# Mutation trials on a nanobody against a longin domain protein

The target was a longin domain-containing protein from Protostomia.

Target sequence: MALMTMIARFVDGLPLVGTMQEDEQSGRSILEYQNQAKLLFRKLGPNSPTRCSIETGPYLFHYLIEHDVCYLVMCDKMFSKRIAFNYLEDIAQEFHNNYGRRVNTVTRPYAFIEFDIYIQKARKALTDRRRNINTINNQLQDVQRIM

Starting nanobody, numbered sequentially rather than by an antibody scheme: EVQLLESGGGLVQAGDSLRLSCAASGRTDSINYMGWFRQAPGKEREFVAAIFLLLGSKYYADSVKGRFTISRDNAKNTVYLQMNSLKPEDTAIYYCAATTKILSDENFPPSRFDYWGQGTQVTVSS

A model of the two together, with the target as the first chain:
Amino acid sequence: MALMTMIARFVDGLPLVGTMQEDEQSGRSILEYQNQAKLLFRKLGPNSPTRCSIETGPYLFHYLIEHDVCYLVMCDKMFSKRIAFNYLEDIAQEFHNNYGRRVNTVTRPYAFIEFDIYIQKARKALTDRRRNINTINNQLQDVQRIM
Amino acid sequence: EVQLLESGGGLVQAGDSLRLSCAASGRTDSINYMGWFRQAPGKEREFVAAIFLLLGSKYYADSVKGRFTISRDNAKNTVYLQMNSLKPEDTAIYYCAATTKILSDENFPPSRFDYWGQGTQVTVSS
Repeated sequence: MALMTMIARFVDGLPLVGTMQEDEQSGRSILEYQNQAKLLFRKLGPNSPTRCSIETGPYLFHYLIEHDVCYLVMCDKMFSKRIAFNYLEDIAQEFHNNYGRRVNTVTRPYAFIEFDIYIQKARKALTDRRRNINTINNQLQDVQRIM
Repeated sequence: EVQLLESGGGLVQAGDSLRLSCAASGRTDSINYMGWFRQAPGKEREFVAAIFLLLGSKYYADSVKGRFTISRDNAKNTVYLQMNSLKPEDTAIYYCAATTKILSDENFPPSRFDYWGQGTQVTVSS
């Protein structure tokens, strides 16, 4: 499943949002993969693909680069790549809408940690494909009712 | 400004093993992948194996999975290809290759690799 999400500034790899051992099911191994993701962020450059999947042990890192920010999710190898990238696109749109103007001005790591609330909500929706479909349908019905 | 030097090729019989080596020199600090390609007479160069140096991730062509193993020497800029259970179909010139690019785990075409060795001949007789 989606086990870890991290967001970093593209130009220098500065971590902007990330897991702080809040996923106790993953334990100490999550810290190892967090460090690997940070190393990967610092290796990315202008010639890197903007969408990529990279094996690491039993998992895959999927990353998406948009608006000078890198969005990464770690998943089991059997987890759908299409679903993982849809999740990253949702995360990227919401992050950019709320924080995009401030990304290049922050200097300390994890400046946007409050965004983790949205990440946890989006991650839960990812584990239930029927829930995601039902949520979209309910949002459409709510819009029609208000209008 | 990266040089790659292969060694270990030769003539062997089917079922034998060989170990190829590739030493990288020059400006190697920017290399992200090292790997092996091969080219049989009259055919296009094809991917064999690669390793992502940052994370140690290993990748193999379907035709060699279970028989070939890529590895590296952590103290040296050297990668190895251990080739077991060799078949006449494995006869080819084997090229070491390297790239500074980040590659997807599904896409290792020769065009993505920046540096190439001169090749070493592997011949497997029946």

All structures and binding effects described here were predicted by computation, and none was measured in a laboratory.

## Trial 1

The predicted effect of Leu54Met+Ser57Tyr+Glu106Trp was a large reduction in target engagement, and the starting design remained the incumbent. In the binder's CDR2, Leu54 had rested against the target's helical Leu39, Leu40 and Lys43, while Ser57 hydrogen-bonded to the backbone of target Glu55. In CDR3, Glu106 had formed a salt bridge with target Lys81. The variant could not be placed reliably, so added bulk and the lost charge pair were only possible causes.

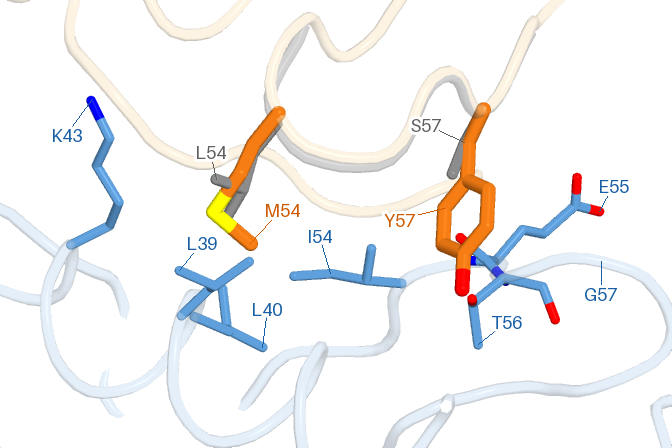
Leu54Met+Ser57Tyr overlaid on the earlier pose, with old side chains gray, new ones orange, and target residues including Leu39, Leu40, Lys43 and Glu55 blue. Throughout, dashed lines are the polar contacts of just the one model drawn; the discussion ignores those that don't recur across predictions.

## Trial 2

Checked in silico, Lys58Thr+Pro109Arg+Arg112Asn looked like an upgrade and became the incumbent. CDR2 position 58 only grazed target Glu55 before and after, and CDR3 positions 109 and 112 had no lasting target contact. Elsewhere, binder Ser104 gained a hydrogen bond to the backbone of target Ser53. The mutations may have helped CDR3 settle against that strand, though none could be credited individually.

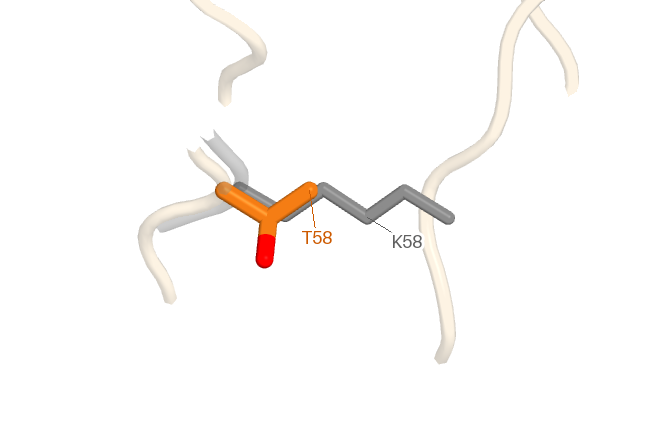
Lys58Thr, with no target residue near enough to draw.

## Trial 3

Asn32Asp+Leu54Ile+Ile102Leu was tried, and modelled binding dropped sharply. CDR1 position 32 lost its hydrogen bond to target Lys43, despite gaining a complementary charge. Binder Ile54 still met target Leu39 and Lys43 but missed Leu40, perhaps because isoleucine branches closer to the backbone. In CDR3, Leu102 kept target Pro49 and added Leu40 and Tyr63, while binder Glu106 came near the like-charged target Glu55. The wider packing at position 102 did not rescue the combination.

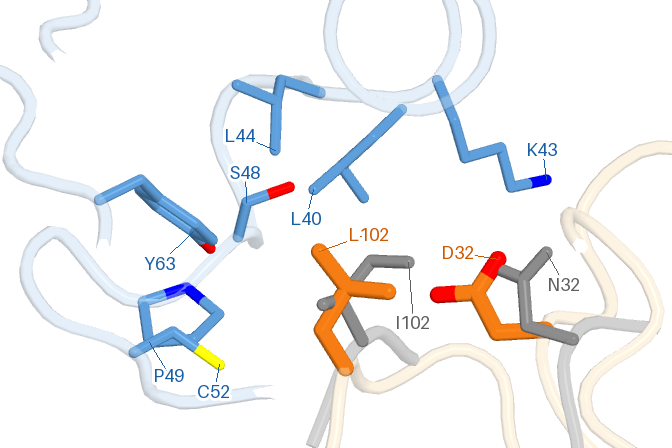
Ile102Leu+Asn32Asp, with target residues including Leu40, Lys43, Pro49 and Tyr63.

## Trial 4

Binding was computed for Leu54Arg+Leu103Asn+Asp105Val, and the result was a heavy loss relative to the incumbent. No dependable pose emerged. Binder Asp105 had paired backbone to backbone with target Ser53 and bridged to Lys81, albeit near the acidic Glu55, while binder Leu103 only brushed target Cys52 and Ile54. Valine could not keep the salt bridge, and arginine at position 54 probably suited the target's helical leucines poorly.

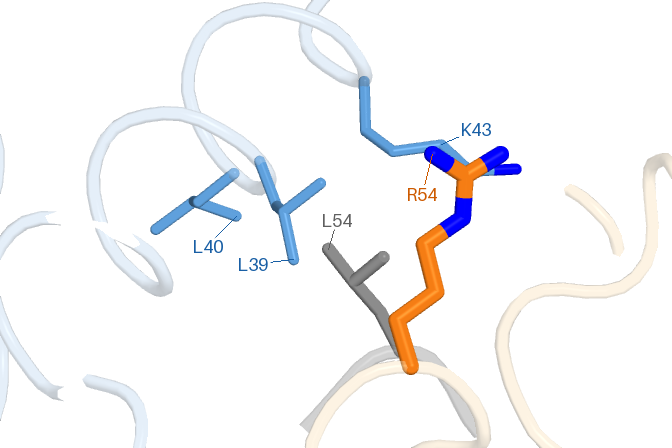
Leu54Arg overlaid on the earlier pose beside target Leu39, Leu40 and Lys43.

## Trial 5

With Asp29Leu+Leu55Ala+Ile102Phe in place, predicted binding was far weaker than for the incumbent. Binder Leu55 had lain against target Gln36 and Phe61, and Ile102 against the target's loop residue Pro49, whereas CDR1 Asp29 had scarcely reached target Lys43. Alanine may have left a gap and phenylalanine may have crowded the loop, but the variant's placement was too uncertain to tell.

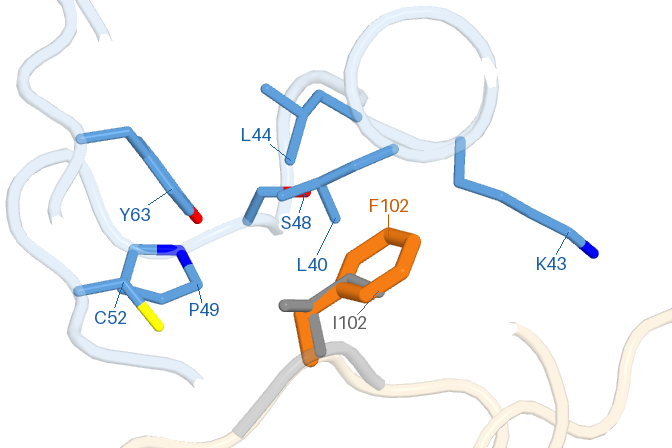
Ile102Phe overlaid on the earlier pose, with target residues including Leu44, Pro49 and Tyr63.

## Trial 6

Asn32Gln+Ser57Lys+Ser104Leu greatly reduced predicted target engagement relative to the incumbent. Each replaced binder residue had made a hydrogen bond: Asn32 to target Lys43, and Ser57 and Ser104 to the target backbone at Glu55 and Ser53, respectively. Ser104 had also touched target Cys52. No credible complex was found, plausibly because lysine and leucine could not stand in for small hydroxyl groups close against a strand.

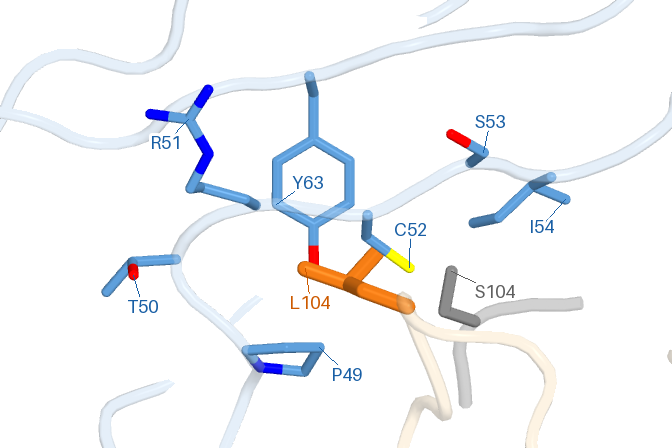
Ser104Leu overlaid on the earlier pose, with target residues including Cys52, Ser53 and Ile54.

## Trial 7

Checked in silico, Leu55Ile+Ile102Val+Asp105Phe looked like a major downgrade. Binder Ile55 kept target Gln36 but lost Phe61, and Val102 met target Leu44 instead of Pro49. Binder Phe105 retained the backbone bond with target Ser53 and lay against Ser53 and Leu60, but gave up the Lys81 salt bridge. Removing an acid from beside target Glu55 apparently did not offset these losses.

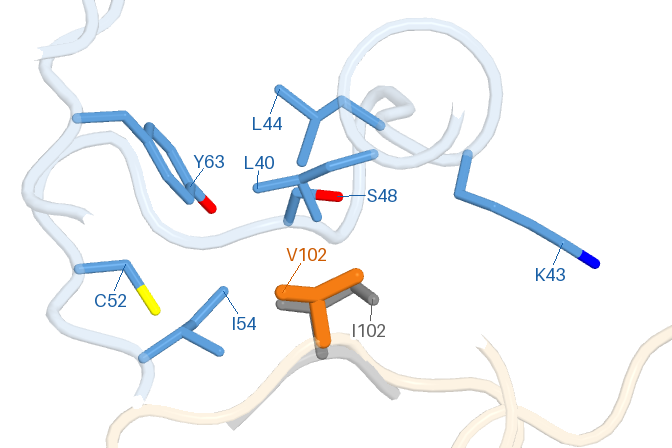
Ile102Val, with target residues including Leu40, Leu44, Ser48 and Tyr63.

## Trial 8

Thr58Val+Ile102Asp+Ser104Ala was tried, and binding fell steeply in the model, leaving no trustworthy pose. Binder Thr58 had only skimmed target Glu55, so the CDR3 mutations seemed the likelier causes. Aspartate put a charge where Ile102 had met the nonpolar ring of target Pro49, and alanine removed the hydroxyl that had bonded to the backbone of target Ser53.

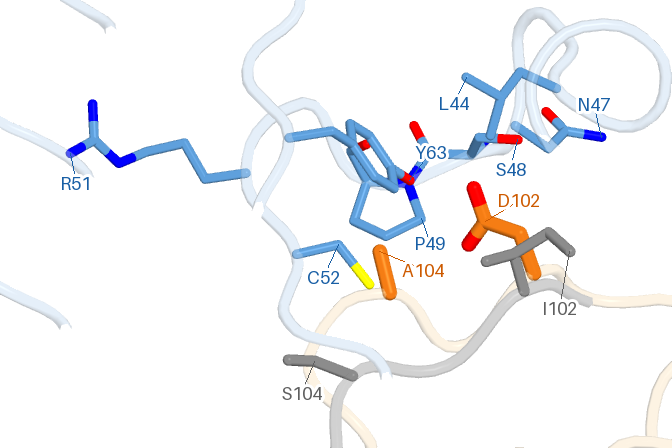
Ile102Asp+Ser104Ala overlaid on the earlier pose, with target residues including Leu44, Pro49 and Cys52.

## Trial 9

Binding was computed for Asn32Leu+Leu55Phe+Lys101Gly, and the result was approximate parity with the incumbent, which was retained. Binder Leu32 leaned on target Lys43 in place of the hydrogen bond. Phe55 kept target Gln36 and Phe61 and added Ile54 and Thr56, while CDR3 position 101 stayed off the interface.

Elsewhere, binder Phe52 lost target Leu40, Tyr59 lost its bond to the backbone of target Glu55, and Ser104 lost its packing against target Cys52. An aromatic ring seemed tolerable at position 55, with gains and losses perhaps cancelling.

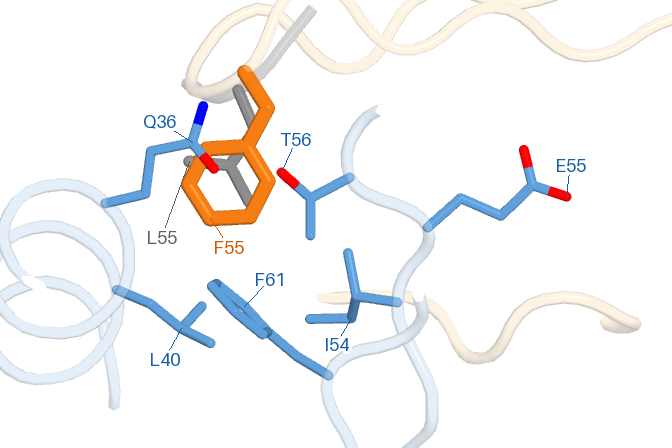
Leu55Phe, with target residues including Gln36, Ile54, Thr56 and Phe61.

## Trial 10

With Leu54Thr+Tyr59Trp+Ser104Tyr in place, binding was predicted to be much weaker than for the incumbent, and the pose was unresolved. Threonine offered less nonpolar surface to the target helix around Leu39 and Leu40. Tryptophan lacked the hydroxyl of binder Tyr59, which had bonded to the backbone of target Glu55, and Tyr104 may have been too large beside target Cys52 and Ser53.

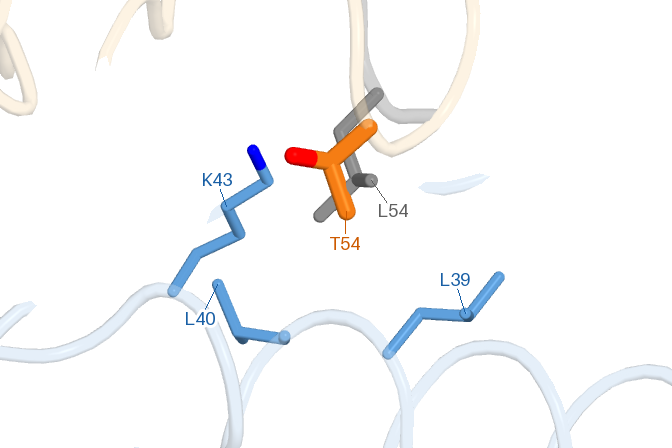
Leu54Thr beside target Leu39, Leu40 and Lys43.

## Trial 11

Asp29Ser+Gly56Asp+Asp114Gln improved predicted target engagement, and the variant became the incumbent. CDR1 position 29 still only grazed target Lys43, and neither CDR2 position 56 nor CDR3 position 114 held a steady contact. Binder Phe52 lost target Leu40, Ser57 lost its bond to the backbone of target Glu55, and binder Glu106 came near that same acidic residue. These contacts did not explain the gain.

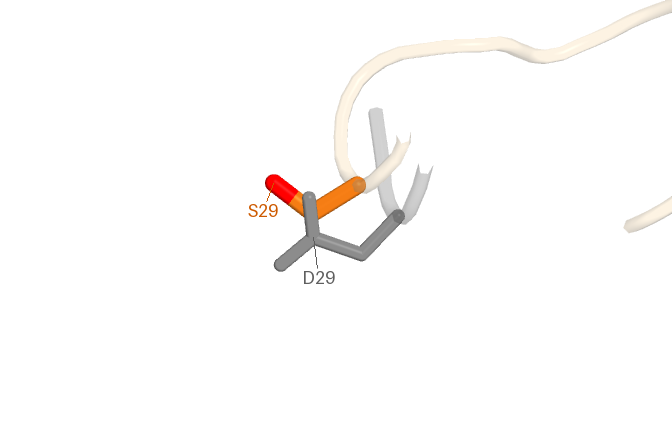
Asp29Ser, with no target residue within drawing range.

## Trial 12

Checked in silico, Asn32Gln+Phe108Tyr+Ser111Glu looked like a severe downgrade. In this incumbent, binder Asn32 rested against target Lys43, which Gln32 hardly reached. CDR3 positions 108 and 111 had no persistent target contact before or after, and binder Glu106 was no longer close to target Glu55. Such modest changes left the size of the loss unexplained.

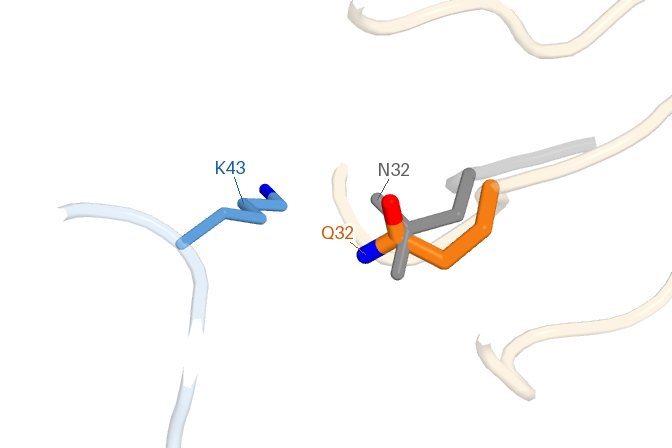
Asn32Gln beside target Lys43.

## Trial 13

Phe52Tyr+Leu54Thr+Leu55Gly was tried, and modelled binding dropped far below the incumbent's. These CDR2 residues had formed a hydrophobic patch, with Phe52 on target Ile54, Leu54 on target Leu39, Leu40 and Lys43, and Leu55 on target Gln36 and Phe61. The variant had no convincing placement, probably because the patch became both smaller and more polar.

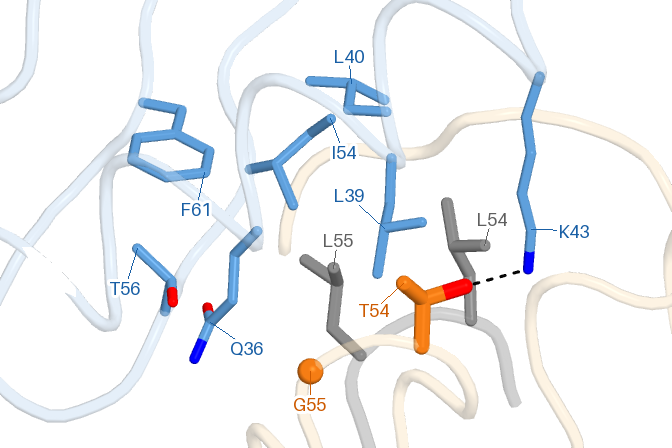
Leu54Thr+Leu55Gly, with target residues including Gln36, Leu39, Leu40 and Phe61.

## Trial 14

Binding was computed for Leu103Val+Ser104Asn+Asp105Asn, and the result was a loss relative to the incumbent. CDR3 position 103 remained marginal along the target strand. Asn104 kept target Cys52 but lost the hydrogen bond to Ser53. Binder Asn105 kept its backbone pairing with Ser53 and packed against it, but lost the salt bridge to target Lys81.

Binder Glu106 left target Glu55 and took over that bridge, Ser57 regained its backbone bond to Glu55, and binder Ile102 settled against target Pro49. This compensation may have limited the damage.

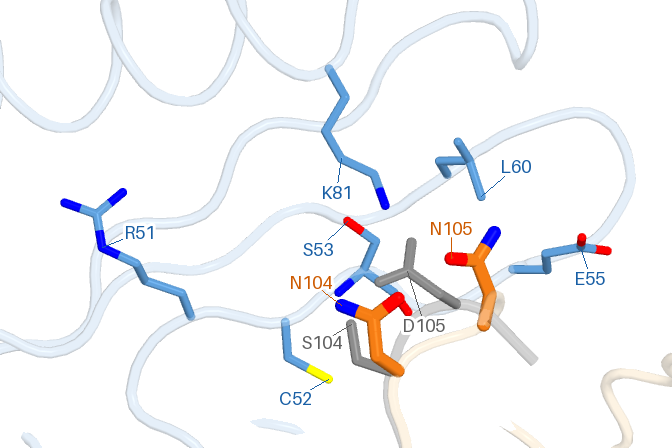
Asp105Asn+Ser104Asn, with target residues including Cys52, Ser53 and Lys81.

## Trial 15

With Asn32Gln+Ser104Ile+Asp105Thr in place, expected binding was far weaker than for the incumbent, and no reliable complex emerged. Besides altering the CDR1 residue against target Lys43, the mutations removed the serine bonded to target Ser53 and the charge paired with target Lys81. Adjacent branched side chains may also have fitted poorly against the strand.

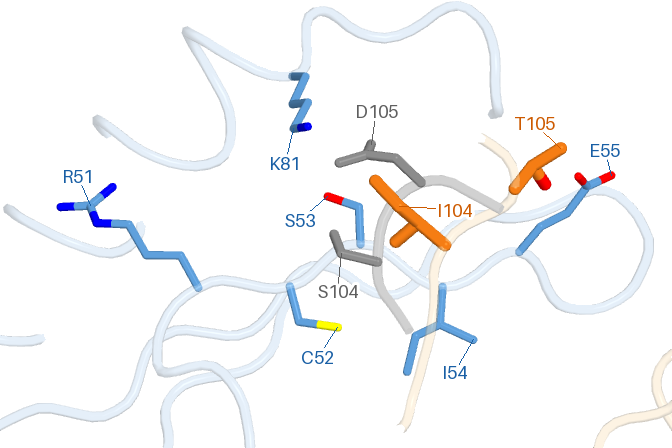
Ser104Ile+Asp105Thr overlaid on the earlier pose, with target residues including Cys52, Ser53 and Lys81.

## Trial 16

The computed effect of Ser57Thr+Leu103Ala+Arg109Ser was sharply reduced target engagement, with no settled pose. Binder Ser57 had only brushed target Glu55 and Thr56, Leu103 had skimmed target Cys52 through Ile54, and Arg109 had no stable contact. These light contacts did not account for the loss, although the residues may have supported the shapes of CDR2 and CDR3.

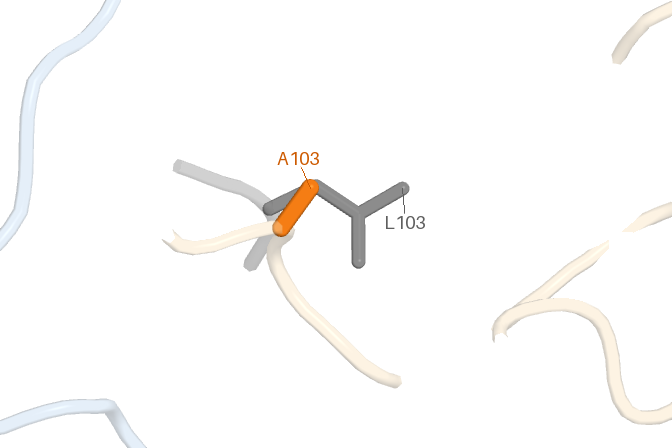
Leu103Ala overlaid on the earlier pose, with no target residue close enough to show.

## Trial 17

Checked in silico, Asn32Gln+Phe52Val+Asp105His looked like a large downgrade and could not be positioned with confidence. Binder Asn32 had lain against target Lys43, and Phe52 against target Ile54. Valine may have been too short to replace the ring, and histidine could not supply the negative charge that binder Asp105 had offered target Lys81.

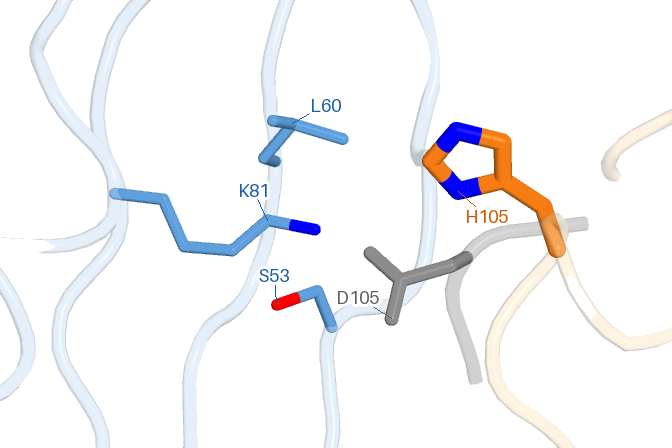
Asp105His beside target Ser53, Leu60 and Lys81.

## Trial 18

Asn32Gln+Tyr33Ser+Phe108Tyr was tried, and modelled binding rose, making it the incumbent. Binder Gln32 only grazed target Lys43, and positions 33 in CDR1 and 108 in CDR3 stayed off the interface. However, binder Phe52 regained target Leu40, Ser57 packed against target Glu55 and bonded to its backbone, and binder Glu106 no longer sat near that acid.

Trial 12 had the same parent and differed only in carrying Ser111Glu instead of Tyr33Ser. Thus Ser33 helped, Glu111 hurt, or both, presumably indirectly.

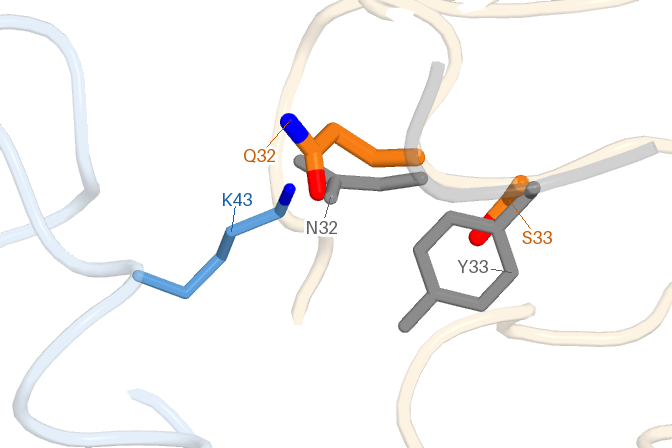
Asn32Gln+Tyr33Ser, with target Lys43.

## The final design

The trial 18 variant was the best overall, with a confidently modelled interface and far better predicted binding than the start. It carried Lys58Thr+Pro109Arg+Arg112Asn, Asp29Ser+Gly56Asp+Asp114Gln and Asn32Gln+Tyr33Ser+Phe108Tyr.

Final sequence: EVQLLESGGGLVQAGDSLRLSCAASGRTSSIQSMGWFRQAPGKEREFVAAIFLLLDSTYYADSVKGRFTISRDNAKNTVYLQMNSLKPEDTAIYYCAATTKILSDENYRPSNFQYWGQGTQVTVSS

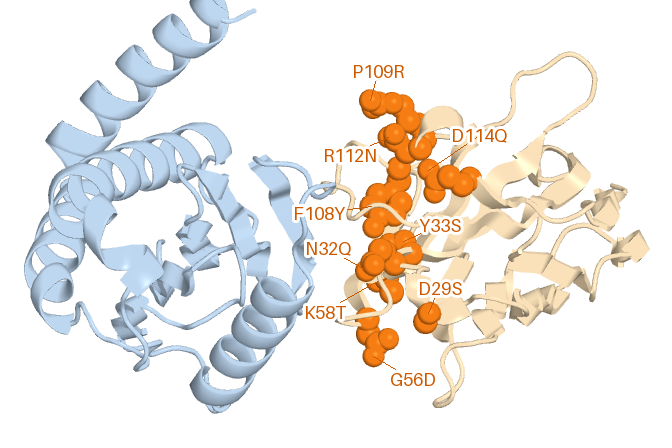
The final complex, with the target pale blue, the binder pale orange, and side chains differing from the start as orange spheres.

## What this target wanted from a binder

The predictions favored sizeable hydrophobic side chains in CDR2: Phe52 against target Leu40 and Ile54, Leu54 against target Leu39, Leu40 and Lys43, and Leu55 against target Gln36 and Phe61. Phenylalanine at position 55 was tolerated in one combination. Beside this patch, they favored the hydroxyls of binder Ser57 and Tyr59 for bonding to the backbone of target Glu55.

In CDR3, they favored aliphatic Ile102 on target Pro49, small polar Ser104 at target Cys52 and Ser53, backbone pairing between Asp105 and target Ser53, and acidic Asp105 and Glu106 facing target Lys81.

Combinations that shrank the hydrophobic patch or made it polar, enlarged binder Ser57 or Ser104, or removed either acid fared worse, although no mutation was tested alone. Every predicted gain came from mutations at or beyond the edge of the interface, but some peripheral combinations lost heavily. The predictions therefore favored keeping the central side chains and varying their surroundings with care.